A binder for this MarR family transcriptional regulator, a DNA-binding protein from Halanaerobium, faces a surface of mixed chemistry. The site is mostly helical, with oily side chains lying among charged and polar ones. Covering the oily parts releases water favorably, but any polar group buried along the way loses its own water and needs a new partner.

The target sequence is: MGDKINNKIEEKIRNISKYLNEYTKDHLKCYNLTLGRFHVLRVIIESQPVSMGEIHEELHMANSTVTVIVDYLHEAGLVKRKRDTEDRRVVLLEITEKGREIMVSLIKKRQDFMEKALLDMEDSAEELSQLLEKLLDKIEEIY

The starting design, a helical minibinder of 66 residues, is: MSEEDRFIVERLGFEEIDIARSIVEDALEAGTDSPEEVLRLLTFMGKKAGNMPGAMRIFEEWLRRR

Backbone model:
Amino acid sequence: MGDKINNKIEEKIRNISKYLNEYTKDHLKCYNLTLGRFHVLRVIIESQPVSMGEIHEELHMANSTVTVIVDYLHEAGLVKRKRDTEDRRVVLLEITEKGREIMVSLIKKRQDFMEKALLDMEDSAEELSQLLEKLLDKIEEIY
Amino acid sequence: MSEEDRFIVERLGFEEIDIARSIVEDALEAGTDSPEEVLRLLTFMGKKAGNMPGAMRIFEEWLRRR
């Protein structure tokens, strides 16, 4: 396999991923989410239960900016606040069911976009899937 | 973290520089951050993204728009 074909394959994978992410980003607007708001929500999902201080440290964001974003997410019903059982002065954040549903909906939109892209490929889509699986297996082995 | 939560996190990701731009826009709209705090965020995100020139362009644009 020459350097040209390896570079072409890497470029296409990178660009496909980029377009999937742009499609998802465009659909954040349907939920009044900026990337910043979405990113804070994603950090909360990943680290919950998580304090405001932990969010500030994780994101290197100013206290006032994090507060504005979290207040928005709470008012929109996407996160909930509860007090730490060990120190009731500490407020912890968790995603709500509504917040989870939005995230799942974004994944669904992303999947539907891929389905549309593959519609004209029929039998070739199955072959592509098998080839991608082989590549992924090899990468996981090497990594 | 639950398996459902891990599934969500693994499938939804964005470029750090685009995230940083959005956060800086939110801060501009809210009027809540100082130049020092915005620069700290952009330095962190620019280093993480390997794109300090892009981060500095965002900072310069933010300063002009304040």

All structures here are modelled, and every verdict on binding comes from a computed assessment of the interface, with no experiment behind it. Each variant applies one or more swaps to the running best and is compared with it.

The first variant, D26E/F44Y, is predicted to improve binding. In the binder's second helix, D26 rests against target T34 and hydrogen bonds to it. The longer E26 reaches target R37 and I69, forming a salt bridge with the arginine. In the third helix, Y44 lies against target H60 just as the phenylalanine did. The new charge pair is a plausible reason for the gain, though the swaps are not tested separately. Both are carried forward.

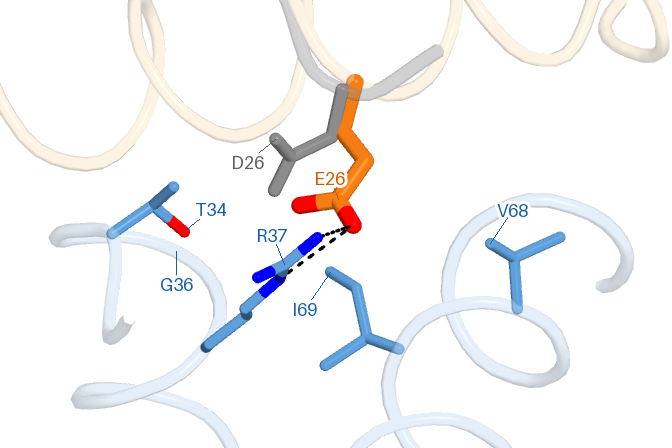
The D26E swap, with the old side chain in gray, the new one in orange, and target T34, G36, R37, V68 and I69 in blue. Throughout, dashed lines are the polar contacts of just the one model drawn; the text goes by what most predictions agree on, which may be fewer bonds.

F14Q is predicted to weaken binding. From the loop between the binder's first two helices, F14 nestles among target N21, T24, K25, L28, L35 and F38. Glutamine keeps no lasting contact there, probably because a polar amide is a poor substitute for a broad, nonpolar ring. The running best stays as it is.

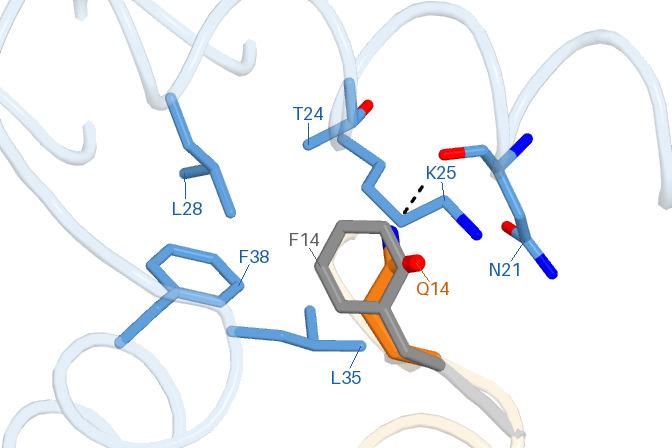
F14Q beside target N21, T24, K25, L28, L35 and F38.

D5L/L41F is superior by the score. D5, in the first helix, touches target I45, hydrogen bonds to Q48 and forms a salt bridge with R100. Leucine gives up the polar links and settles against target I45, R100 and V104, a reminder that the stem of an arginine also offers a packing surface. In the third helix, F41 meets target M61 as L41 did. Elsewhere, binder E4, S22 and A30 pick up contacts with target V104, T34 and V68, respectively. Either swap could be responsible, and both join the running best.

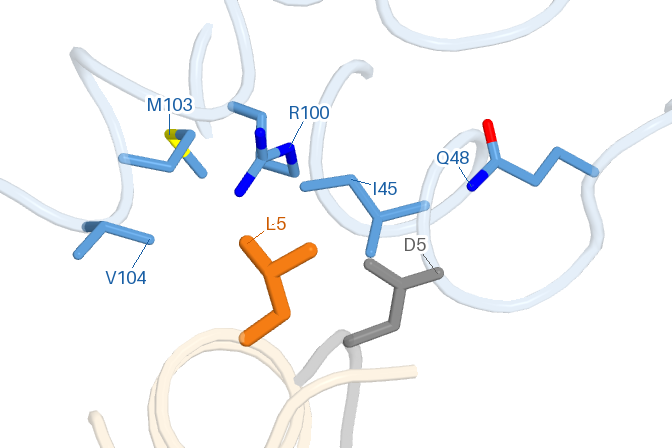
D5L with target I45, Q48, R100, M103 and V104.

The L12K/I23L variant is expected to be a weaker binder and is set aside. Loop residue L12 leans on target T24 and F38 while its backbone hydrogen bonds to R42, and lysine holds none of these contacts. Binder R11 also comes close to the like-charged target R110. In the second helix, L23 keeps the isoleucine's contacts with target G36 and M61, so placing a charge at position 12 looks the likelier cause.

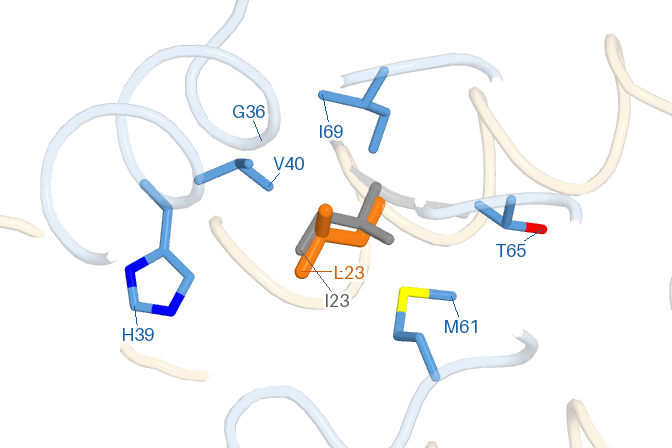
I23L among target G36, H39, V40, M61, T65 and I69.

M1R/D18L is predicted to impair binding. The binder's N-terminal methionine touches target I45, whereas arginine finds no stable partner, and binder E4 slips off target V104. Position 18, in the second helix, only grazes target L35 with either side chain, so the added leucine appears to bury little. Neither swap is kept.

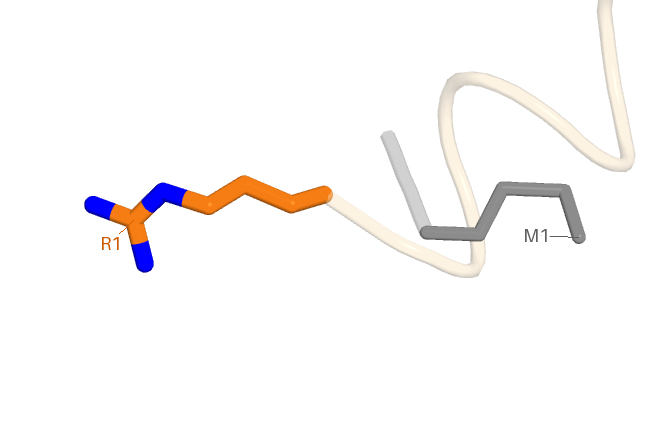
M1R, with the old binder laid onto the new pose and no target residue near enough to draw.

With I8M/F14D, predicted binding weakens sharply. In the first helix, I8 fits against target F38, R42, M103 and I107 and makes a backbone hydrogen bond to R42. Methionine retains F38 and I107 and adds L106, but lets go of the others. D14 loses the entire pocket that F14 occupied, and binder E15 ends up near another acid, target E22. The cost of taking a charge out of water could explain much of this, although the methionine may contribute. The pair is discarded.

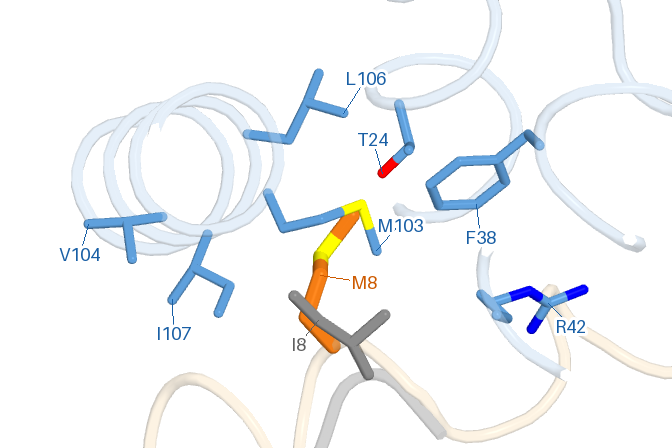
I8M with target T24, F38, R42, M103, V104, L106 and I107.

F14I is far inferior by the score. Isoleucine still reaches target L35 and F38, but no longer N21, T24, K25 or L28. A new salt bridge between binder D18 and target K25 does not make up the difference. Being hydrophobic seems insufficient in this pocket, where the reach and flat shape of the ring probably matter too. F14 stays.

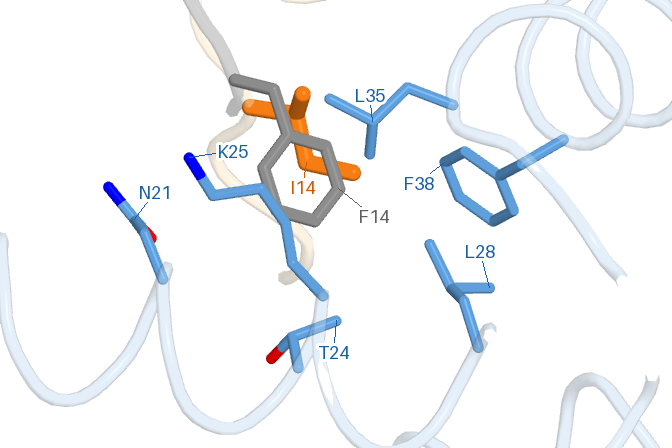
F14I alongside target N21, T24, K25, L28, L35 and F38.

I23V is predicted to strengthen binding and becomes the running best. One carbon smaller, valine stays against target M61 and gives up the contact with G36, while binder E4 loses target V104. These losses do not explain a gain. One possibility is that the smaller side chain sits more comfortably near the target's backbone.

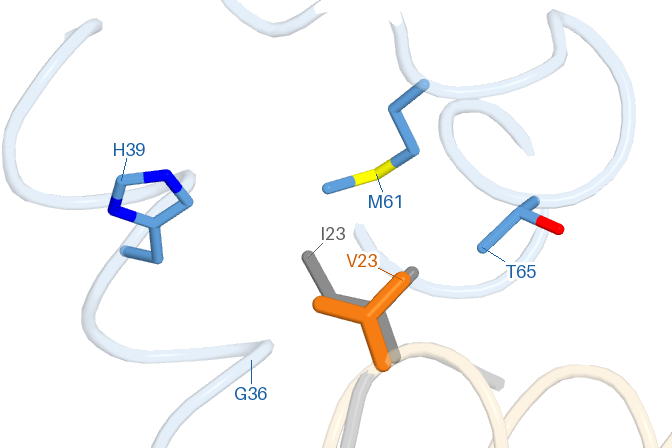
I23V near target G36, H39, M61 and T65.

A27Q/F59Y is expected to be a weaker binder. A27, in the second helix, only brushes target T65, while glutamine presses against it and adds a hydrogen bond. Meanwhile, binder T32 loses its hydrogen bond to target S64, so one polar link may simply displace another. Position 59, in the fourth helix, has no persistent contact with the target before or after. Both swaps are dropped.

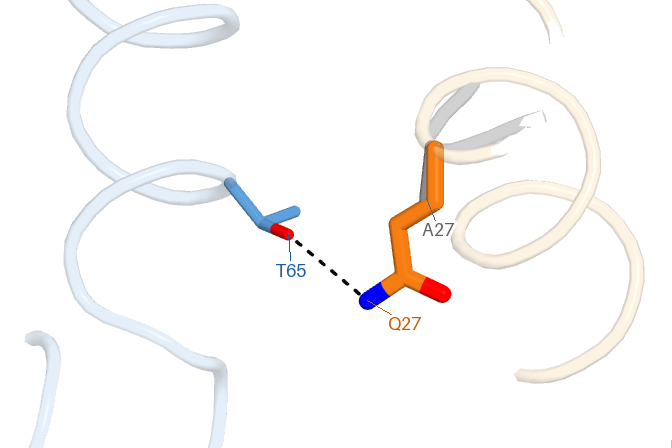
A27Q next to target T65.

F14Q/F41Y is predicted to impair binding severely, leaving the running best unchanged. Q14 touches target N21, L35 and F38 but lacks the ring's contacts with T24, K25 and L28. Y41 sits against target H60 and M61, which F41 only skims in the running best. Any benefit from that closer fit seems to be outweighed by the loss in the loop.

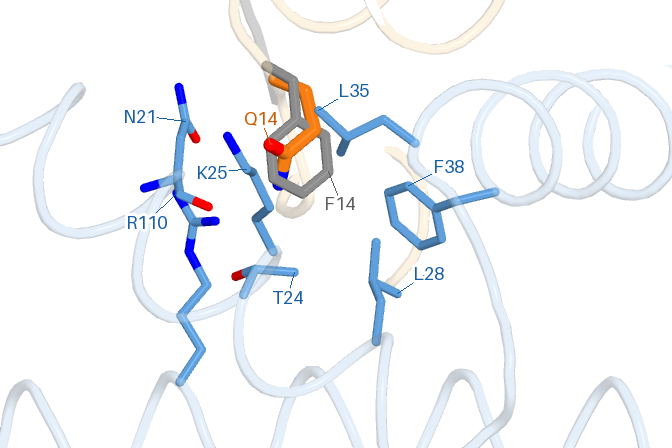
F14Q with target N21, T24, K25, L28, L35, F38 and R110.

F14Q alone, now on the updated running best, is far inferior by the score. Glutamine contacts target N21 and L35 and hydrogen bonds to the backbone of N21, yet abandons T24, K25, L28 and F38. This swap is therefore enough to cause a large predicted loss without F41Y, and it is again rejected. A hydrogen bond apparently cannot repay so much lost packing.

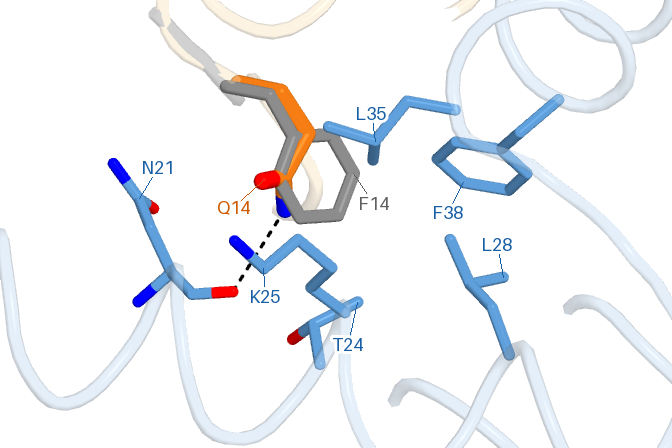
F14Q among target N21, T24, K25, L28, L35 and F38.

A27Q/D33A is predicted to weaken binding. Q27 again hydrogen bonds to target T65. However, D33, in the loop after the binder's second helix, had been bonding to both target S64 and T65, and alanine has no side-chain oxygen with which to do so. That loss is a reasonable explanation, but both variants containing Q27 fall short, so the glutamine may share the blame. Neither swap goes forward.

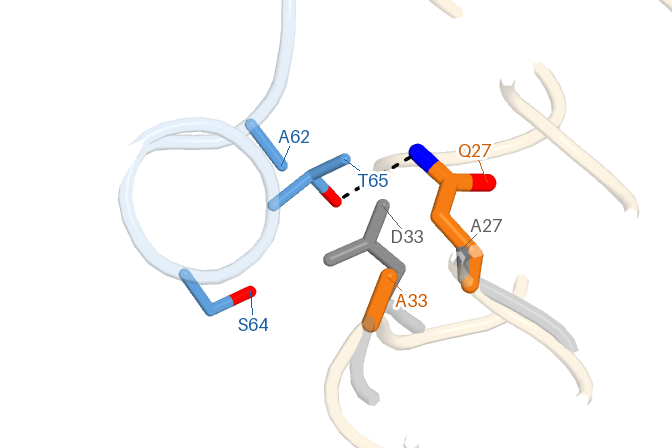
D33A and A27Q with target A62, S64 and T65.

R6L/E15L comes out inferior by the score and is not kept. R6, in the first helix, hydrogen bonds to the backbone of target E46, whereas leucine merely rests against that residue. Loop position 15 has no regular target partner in either form. The variant may be giving up a useful polar bond while leaving more oily surface exposed to water.

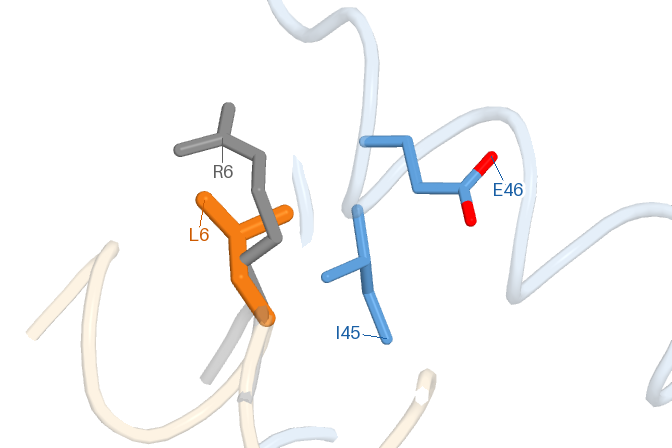
R6L beside target I45 and E46.

E16P is predicted to improve binding and is carried forward. Neither residue holds a contact with the target, so the effect is presumably indirect. Position 16 lies at the start of the second helix, where proline often fits well and could stiffen the exit from the loop bearing L12 and F14. Binder E4 gains contacts with target V104 and I107, and binder L5 with target M103. Other contacts fade, including those of binder V9 with target R42 and binder L12 with target I107, so the contacts alone do not settle the reason.

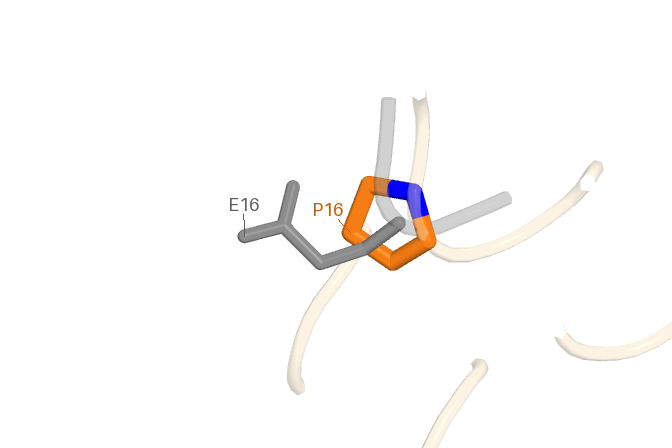
E16P, with no target residue close enough to be shown.

L12E/S22Q is expected to be a much weaker binder. Like lysine before it, glutamate at position 12 loses target T24 and F38 along with the backbone hydrogen bond to R42. In the second helix, S22 hydrogen bonds to the backbone of target L35 and G36, and the bulkier glutamine keeps only the bond to L35. Both changes could hurt, and neither is adopted. Position 12 seems to suit neither sign of charge, although each is tested alongside another swap.

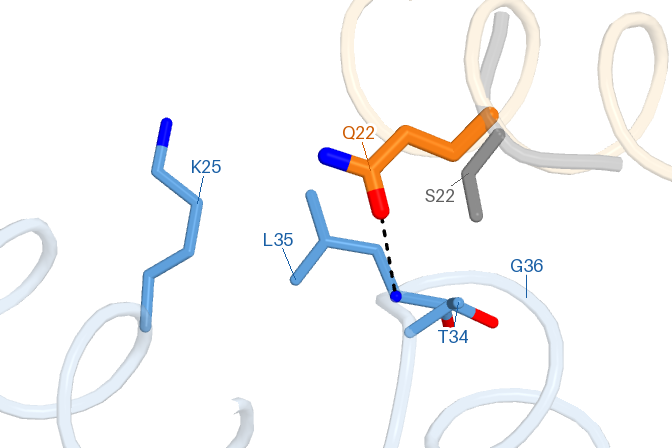
S22Q near target K25, T34, L35 and G36.

F7V/F41I is predicted to weaken binding greatly. From the first helix, F7 lies across target I107 and R110, which valine appears too short to reach. The neighboring binder residues E4 and L5 also lose packing against this stretch of the target. Position 41 makes only glancing contact either way, which points toward F7V without isolating it. The running best stands.

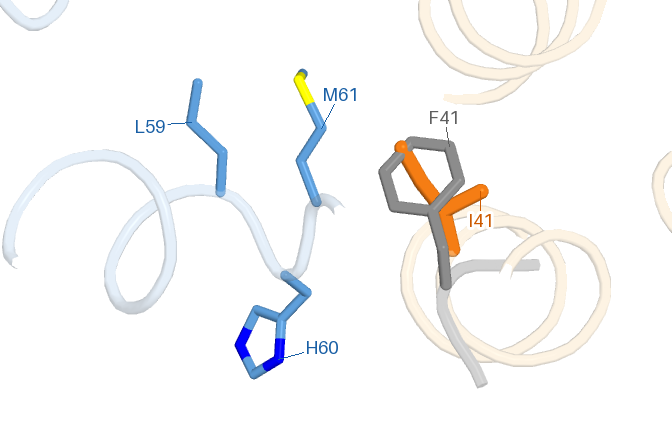
F41I with target L59, H60 and M61.

The best design overall is the one completed by E16P, carrying D5L/E16P/I23V/D26E/L41F/F44Y. It is far superior to the starting design by the score, and its interface is predicted with confidence.

Its sequence is: MSEELRFIVERLGFEPIDIARSVVEEALEAGTDSPEEVLRFLTYMGKKAGNMPGAMRIFEEWLRRR

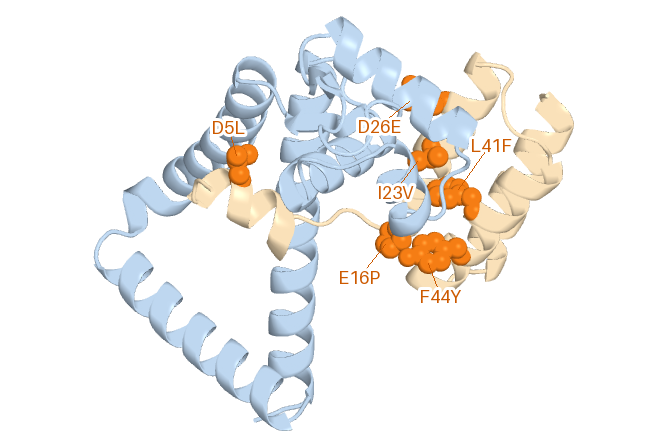
The whole final complex, with the target in pale blue, the binder in pale orange and the side chains that differ from the start as orange spheres.

The predictions favor a binder that presents a run of nonpolar side chains from its first helix and the following loop. The clearest preference is for phenylalanine at binder position 14, filling the pocket between target N21, T24, K25, L28, L35 and F38. Beside it, binder L12 covers target T24 and F38 and offers its backbone to R42. Binder L5, F7, I8 and V9 extend this surface over target I45, M103 and I107, with a large ring apparently preferred at position 7.

Farther along, the favored design pairs compact packing with well-placed polar groups. It has a small serine at 22 for the backbone of target L35 and G36, valine at 23 against target M61, glutamate at 26 for target R37, and aspartate at 33 for target S64 and T65. Proline is favored at 16 despite lying off the interface. The aromatic residues at 41 and 44 are compatible with the region around target H60, though their individual value is untested.

Above all, the predictions argue against replacing F14 with a polar, charged or smaller branched residue. On the evidence of paired swaps, they also discourage charging position 12, shrinking position 7, and giving up the hydrogen bonds of binder R6, S22 and D33. A new hydrogen bond or salt bridge is not expected to rescue a design that has lost the packing around position 14.